The target is a DUF488 family protein from Eubacteriales.

Target sequence: MKNKISGKVYTASVSRIKELAEFCAEIWLITRAGKDIAGTIRVRGLSPGPALYQDYLEKWKDADPERWWPQYQARFKEELKQPEKRAALHRLWLLLREGKNVALVCFCPDYRYCHRTIVGDLLREKGVAVEEMSPLADRKERKSGEFFIQEAFNFGL

Starting binder sequence: DEEDWDEWGEKAERALKVFRRKFGKLSRSEEEEILYAVALFYNKGKAPAENAFIKLLKKKGFSVEEIKEMLREVLQ

Computed backbone of the complex, before any changes:
């Protein structure tokens, strides 16, 4: 008899760490570089690999994400097949089978163009409950004038 | 990719259990090495996974016979 996955995953920016700590057993910082953050565990296995990260820094971070995101997404999905990344997903899976909630956090301001969303989507495909903590994830995409006003205040651009 | 994540999870739990029985509490780094070896099994096949486990067990000072016994139990 297979165990039901009862733990939930939250994806979020690092700005939500204090809130996440109230109901997540672990908070995983899934970035390749940057300083360690108290209350998190850095999991480079779920961060972009060095080559992809270098291309992001040199070519893409200051460009329109609609121009580079499809390539980034395809490359990161391929990276997720590598043993290092599979091992990280595997540890996550074991925690979720124990009924533990886990947060995956990064610095990206827009979850739509962030590797955390790629990981979250993969987990959803495997039957894991995943909730993105960005305020934008609570609304219908791009259809309400009322949402437009709130989005302008929330994004800053 | 068509990996059965429930089967993978069960093999990983078995591997960790076998190592914990033999070594006691494992560090997070040690657990990562074990999980990496399990991931190699499903990514590259049995032989690369065995090689990764052998390297880990040799660092722990196990004899060839002890390594064979542990591999048999871990990779059922």
């Amino acid at each position: 008899m297979k165990n039901k996955i009862s733990g939930k995953v939250y994806t979020a920016s690092v700005s939500r760490i204090k809130e996440l700590a109230e109901f997540c057993a672990e908070i995983w910082l899934i970035t390749r570089a940057g300083k360690d953050i108290a209350g998190t565990i850095r999991v480079r296995g779920l961060s972009p690999g060095p080559a992809l990260y270098q291309d992001y820094l040199e070519k893409w971070k200051d460009a329109d994400p609609e121009r580079w995101w499809p390539q980034y997404q395809a490359r990161f999905k391929e990276e997720l097949k590598q043993p290092e990344k599979r091992a990280a997903l595997h540890r996550l899976w074991l925690l979720l089978r124990e009924g533990k909630n886990v947060a995956l956090v990064c610095f990206c301001p827009d979850y739509r163009y962030c590797h955390r969303t790629i990981v979250g989507d993969l987990l959803r495909e495997k039957g894991v409950a995943v909730e993105e903590m960005s305020p934008l994830a609570d609304r219908k995409e791009r259809k309400s004038g009322e949402f437009f006003i709130q989005e302008a205040f929330n994004f800053g651009l | 990719d068509e990996e059965d994540w429930d089967e993978w999870g069960e093999k990983a739990e078995r591997a960790l259990k076998v190592f914990r029985r033999k070594f006691g509490k494992l560090s997070r780094s040690e657990e990562e090495e074990i999980l990496y070896a399990v991931a190699l099994f499903y990514n590259k096949g049995k032989a690369p996974a065995e090689n990764a486990f052998i390297k880990l067990l040799k660092k722990k000072g196990f004899s060839v016979e002890e390594i064979k016994e542990m591999l048999r139990e871990v990779l059922q």

All structures here, and all verdicts on whether a change strengthens, weakens or preserves binding, are computed rather than measured.

The first mutant, E32->G/L35->Q/A39->G, is a far poorer predicted binder than the starting design. All three positions lie in binder helix 2. Originally, L35 rests against the target's H90 and R91, A39 fits against its P83, R86 and A87, and E32 just grazes its R91. The mutant cannot be placed reliably on the target. Two glycines may loosen the helix while glutamine makes a nonpolar contact polar, but these effects cannot be separated. The starting sequence remains the working design.

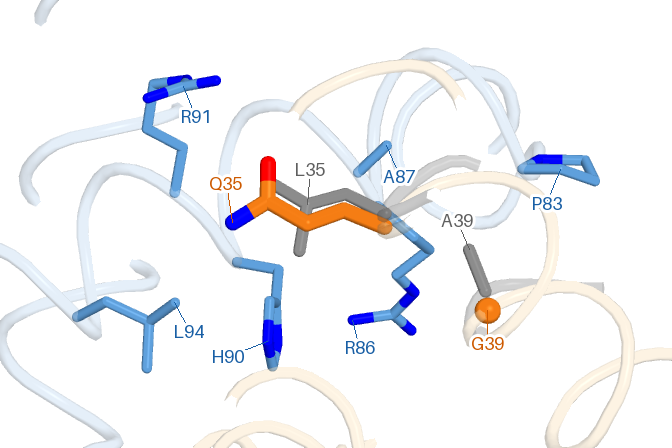
L35->Q and A39->G laid onto the earlier pose near target P83, R86, H90 and R91, with old side chains gray, new ones orange and target residues blue. Each close-up shows one of several predicted models, with close polar atoms joined by dashes; the discussion ignores those that don't recur across predictions.

E33->N, also in helix 2, ranks about level with the working design and is not adopted. Neither glutamate nor asparagine makes a lasting contact with the target, which probably explains why the charge is dispensable. Elsewhere, binder W5 loses contact with target L122 at no evident cost.

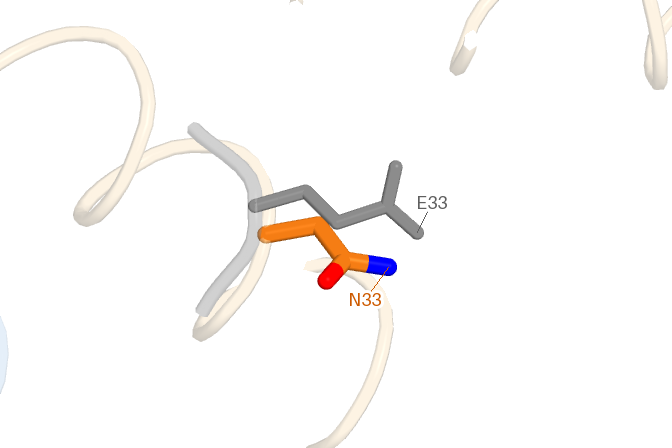
E33->N, with no target residue near enough to draw.

W8->V/A12->I/L40->A outperforms the working design in silico. In helix 1, W8 lies against target R86 and H90, whereas the smaller valine keeps only H90. One turn along, isoleucine retains alanine's contact with target H90 and reaches L94 as well. In helix 2, shortening L40 leaves only a glancing contact with target P83. The binder's N-terminal loop also gains contacts, D1 with target L122 and K126, and E3 with K126. Moving nonpolar bulk from position 8 to 12 may fit the target helix better, though no single change can be credited. All three enter the working design.

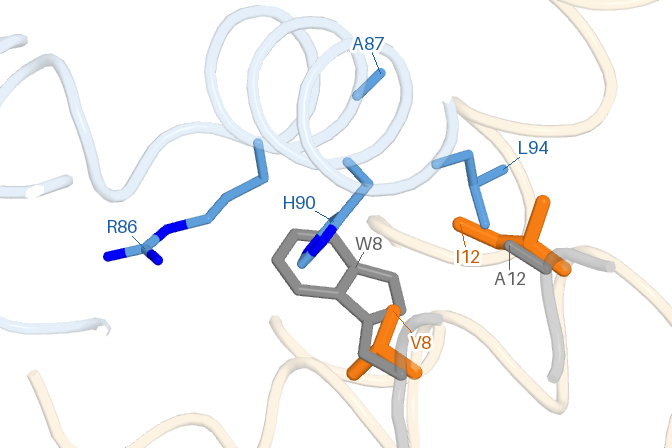
W8->V and A12->I beside target R86, A87, H90 and L94.

E3->V/I12->A/F19->V scores far below the working design and is dropped. It removes the loop glutamate's salt bridge to target R86 and hydrogen bonds to H90 and K126, along with the isoleucine that covers target H90 and L94. Binder F19 has no persistent target contact, though it might support the binder's own fold. No dependable complex emerges, and the blame cannot be divided among the three.

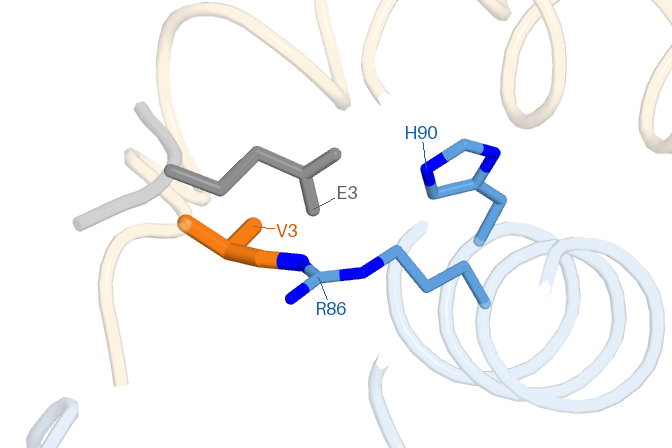
E3->V with target R86 and H90.

The helix 2 mutant L35->Y/Y36->A/A39->E ranks far worse. In the working design, L35 meets target A87 and R91, Y36 covers target P83 and E84, and A39 sits close against target P83, R86 and A87. The mutant has no convincing bound arrangement and is set aside. Plausibly, it crowds two snug sites, putting a charge into one, while stripping away the aromatic surface between them.

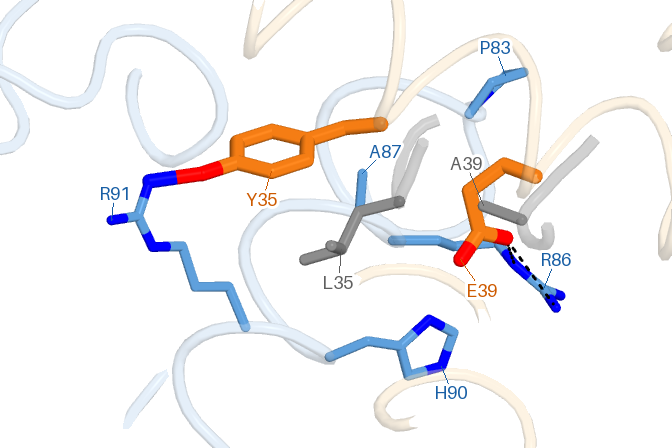
A39->E and L35->Y among target P83, R86, A87, H90 and R91.

On its own, E31->A is predicted to be very harmful. This helix 2 glutamate forms a salt bridge with target R91, and without it the binder finds no well-defined position. Since alanine suits helices, the lost charge pair is a likelier cause than a damaged backbone. E31 stays.

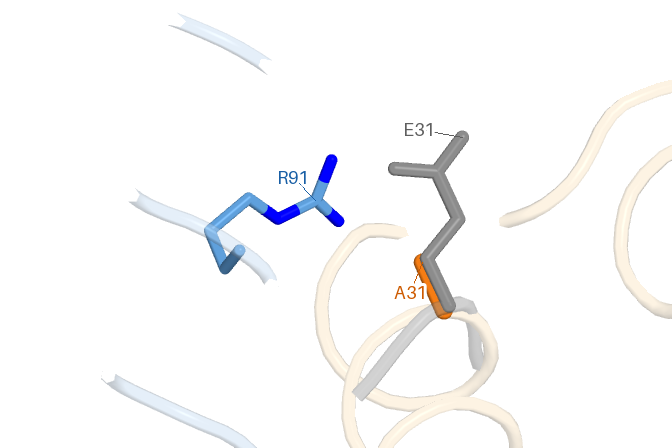
E31->A superimposed on the earlier pose, next to target R91.

D6->I/I12->H/K44->I underperforms badly in silico and is discarded. Before the changes, binder D6 hydrogen-bonds to target W93, I12 lies on target H90 and L94, and K44 in helix 2 leans on target P83. Isoleucine cannot supply aspartate's side-chain hydrogen bond, and histidine brings polarity to a largely nonpolar contact. Either could matter, but there is no trustworthy mutant complex to inspect.

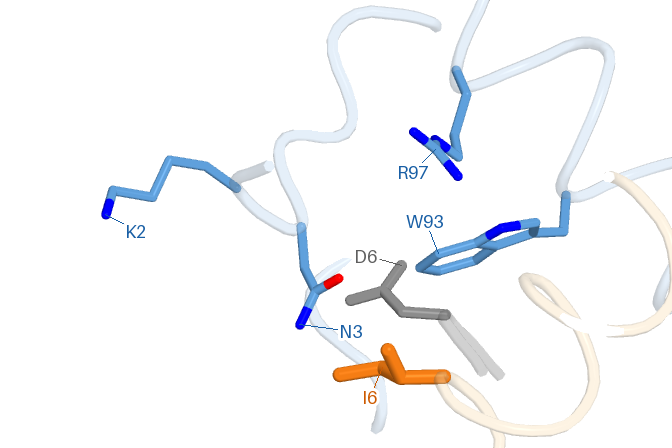
D6->I near target K2, N3, W93 and R97.

With E31->P, the design is a much poorer predicted binder. The salt bridge to target R91 is again removed, and again no reliable placement results. Proline may also distort helix 2, yet the alanine result suggests that losing the glutamate is enough. The working design is unchanged.

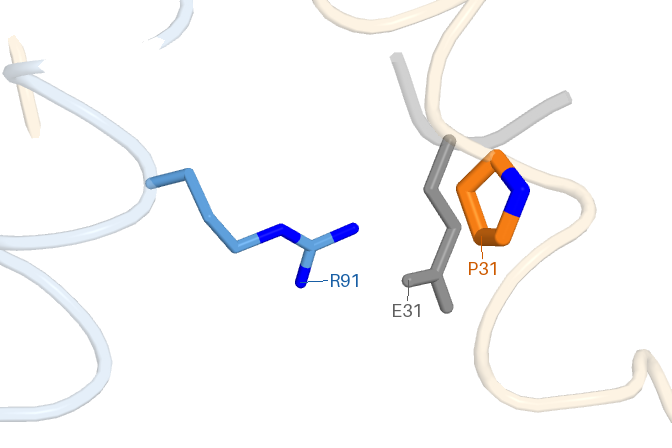
E31->P overlaid on the earlier pose, with target R91.

D1->I/R28->N/L35->W/Y36->R ranks far below the working design and is not kept. It gives up the salt bridges from binder D1 to target R86 and K126, and from binder R28 to target E26. It also puts a bulky tryptophan where leucine meets target A87 and R91, and a flexible cation where tyrosine covers target P83 and E84. With so much altered and no credible complex, the cause remains open.

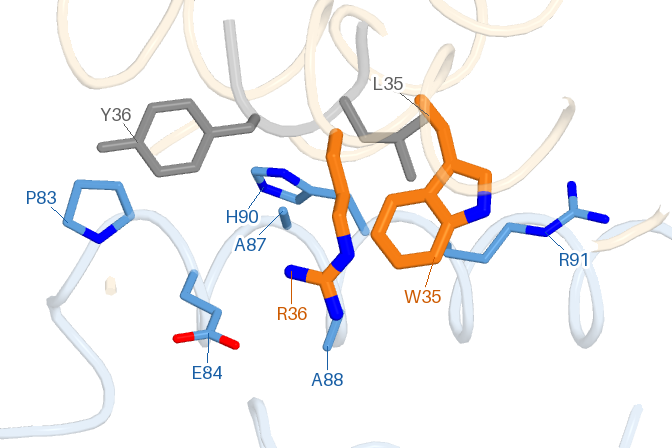
L35->W and Y36->R alongside target P83, E84, A87, H90 and R91.

E13->L/L16->F/L35->I is predicted to be helpful. In helix 1, leucine takes over glutamate's contact with target L94, and F16 brushes that same residue, where L16 had no steady partner. In helix 2, isoleucine preserves leucine's contacts with target A87 and R91. Binder E10 gains a salt bridge to target R97 and Y36 reaches target A87, while a few other contacts lapse. A more hydrophobic surround for target L94 is a reasonable explanation, although the changes are not tested apart. All three are carried forward.

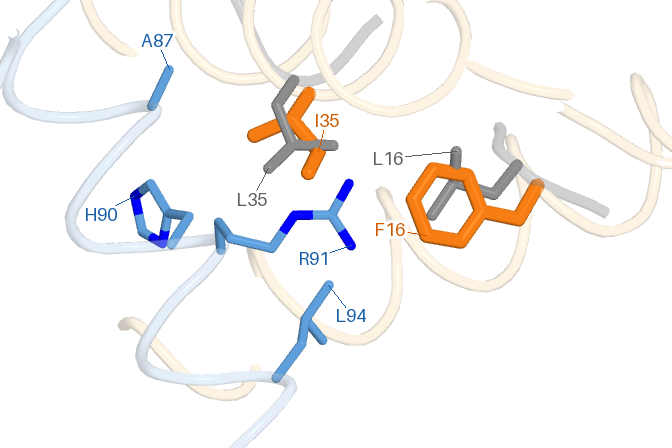
L35->I and L16->F with target A87, H90, R91 and L94.

E10->D/E32->H/K59->R scores about the same as the working design, which stays in place. The shorter aspartate still pairs with target R97, suggesting that charge matters more than reach here. H32 only skims target A87 and R91, and position 59, in helix 3, engages the target with neither side chain. New polar contacts from binder D6 to target N3 and R97 may offset small losses at binder W5 and A39.

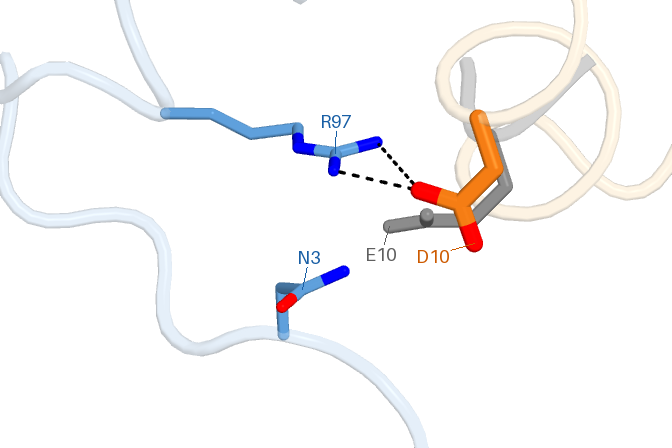
E10->D beside target N3 and R97.

E2->N/F23->M/N43->Y/K59->R is a better predicted binder and becomes the working design. Positions 2, 23 and 59 have no stable target contact before or after. At position 43 in helix 2, asparagine touches target P83, whereas tyrosine lies against target R86 and hydrogen-bonds to H90, which loses its bond to binder E3. A ring tipped with a hydroxyl suits this pairing of packing and hydrogen bonding, making Y43 the likeliest contributor, though it is not isolated.

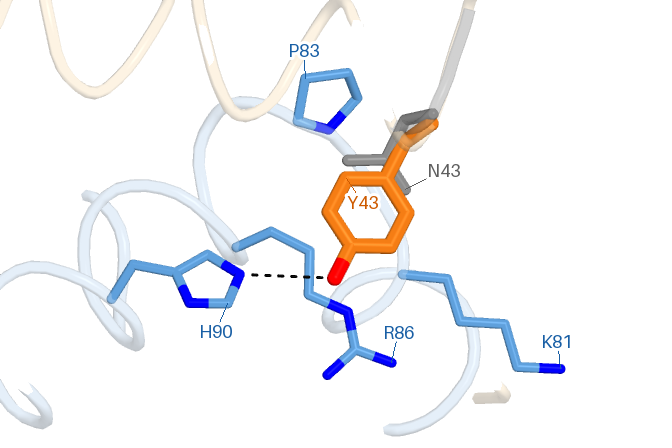
N43->Y amid target K81, P83, R86 and H90.

L71->V is predicted to be harmless but brings no gain, so it is left out. Neither side chain at this helix 4 position holds a contact with the target, and the binder apparently tolerates the smaller one. A new contact between binder D6 and target N3 makes no evident difference.

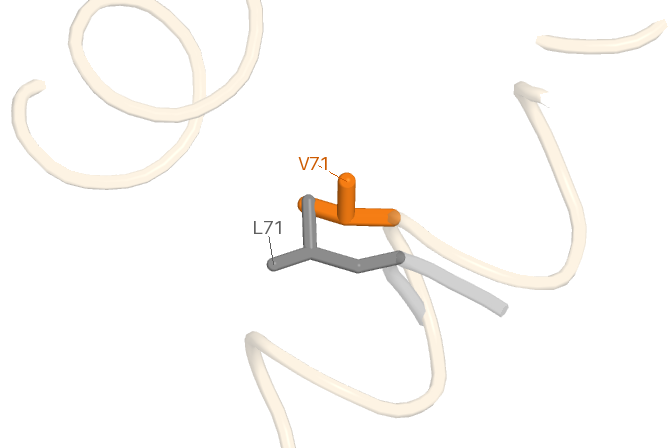
L71->V, which has no target residue close enough to show.

E32->H, now alone, ranks on a par with the working design and is not retained. By this stage binder E32 forms a salt bridge with target R91, and histidine replaces it with faint contacts to target A87 and R91. Compare binder E31: neighboring glutamates can pair with the same arginine and still differ greatly in predicted importance.

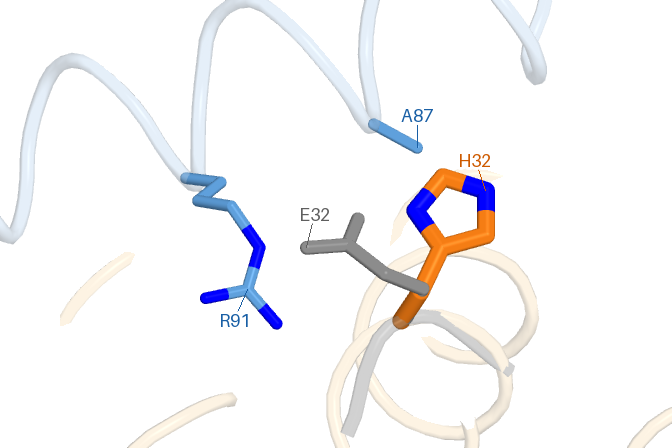
E32->H near target A87 and R91.

E3->V, also alone, scores above the working design and is adopted. The loop glutamate's salt bridge to target R86 disappears, and valine makes only light contact with target K126. Elsewhere, binder E10 gains a hydrogen bond to target N3, and Y43 settles against target H90 as I12 leaves it. Valine's own contacts do not explain the gain. The earlier loss with E3->V/I12->A/F19->V now seems more likely to stem from the other two changes, although the surrounding sequence differs.

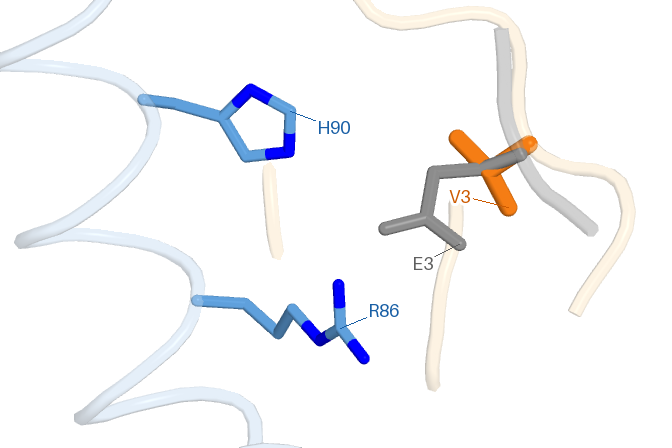
E3->V shown with target R86 and H90.

I12->Q/Y43->E/K44->M is predicted to be strongly harmful and is rejected. Glutamine still touches target L94, and methionine still touches target P83. E43 forms a salt bridge with target R86 but gives up tyrosine's packing and hydrogen bond with target H90. Binder E31 also loses its bridge to target R91, which pairs with binder E32 instead. The new charge pairs apparently cannot make up for these losses and for a polar group beside target L94.

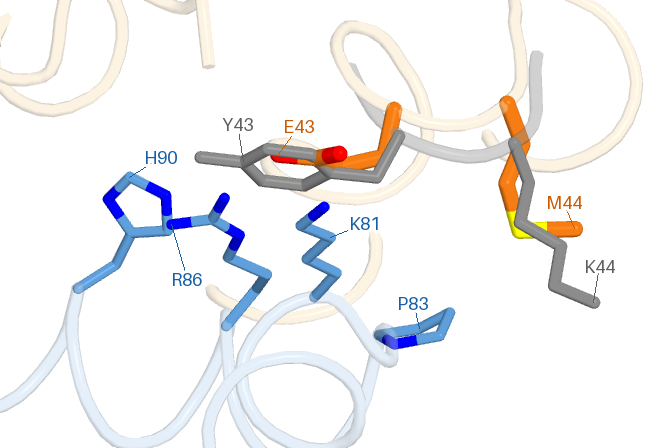
Y43->E and K44->M with target K81, P83, R86 and H90.

In silico, D1->Q/D6->P/E31->D underperforms by a wide margin, leaving the working design as it is. Q1 loses aspartate's salt bridge to target R86. Binder D6 touches target K2 and hydrogen-bonds with W93 and R97, whereas proline merely rests on W93; binder W5 loses its hydrogen bond to that tryptophan too. D31 keeps the charge but scarcely reaches target R91. This fits a need for glutamate's length at position 31, though the other two changes may share the blame.

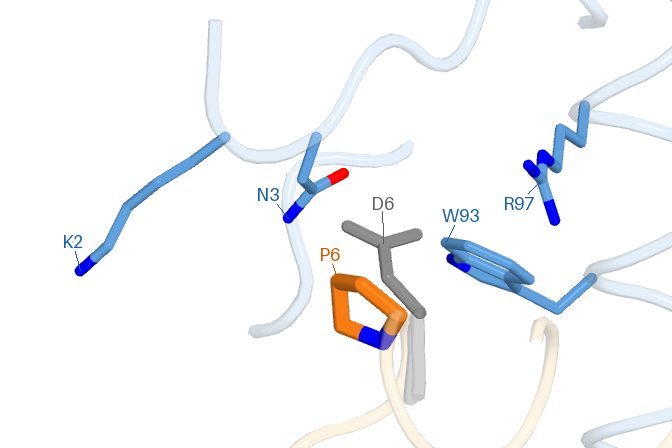
D6->P among target K2, N3, W93 and R97.

E10->D/K58->R/V64->E leaves the ranking essentially unchanged and is not taken up. Aspartate keeps the salt bridge to target R97 while losing the hydrogen bond to target N3. Positions 58 and 64, in helices 3 and 4, have no regular target partner in either form. The backbone hydrogen bond between binder W5 and target W93 also goes, so it seems dispensable.

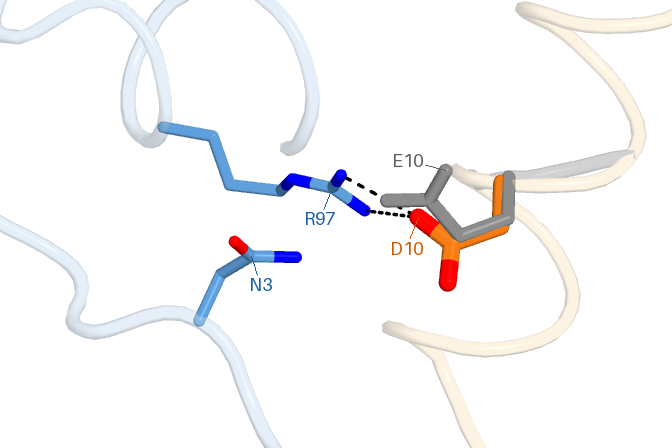
E10->D next to target N3 and R97.

The best design overall carries E2->N/E3->V/W8->V/A12->I/E13->L/L16->F/F23->M/L35->I/L40->A/N43->Y/K59->R. It is a far better predicted binder than the start, and its interface is modelled with confidence.

Final binder sequence: DNVDWDEVGEKILRAFKVFRRKMGKLSRSEEEEIIYAVAAFYYKGKAPAENAFIKLLKRKGFSVEEIKEMLREVLQ

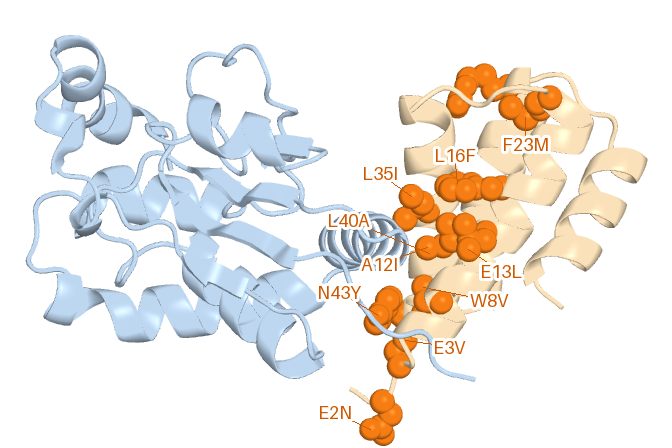
The whole final complex, with the target pale blue, the binder pale orange and side chains that differ from the start as orange spheres.

Against this target, the predictions favor a binder that covers the helical stretch from P83 to R97 with nonpolar side chains and meets its arginines with acidic ones. The clearest requirement is glutamate at binder position 31, facing target R91. Further along helix 2, the favored set is a medium aliphatic residue at 35 for target A87 and R91, tyrosine at 36 for target P83 and E84, a small alanine at 39 for target A87, and tyrosine at 43 for target R86 and H90.

In helix 1, the predictions favor valine at 8 against target H90 and aliphatic residues at 12 and 13 around target L94. Binder W5 lies against target L89, H90, W93 and K126, although it is never varied. Polar contacts complete the interface: D1 with target R86, D6 with target W93, R28 with target E26, and either acid at 10 with target R97. Position 3 does better with valine than with glutamate, while 32, 33 and 71 tolerate the changes tried.

Above all, the predictions argue against removing binder E31. On the weaker evidence of combined changes, they also argue against shortening it, and against polar residues at 12, large aromatics at 35, glycine or glutamate at 39, and giving up D6, Y36 or Y43.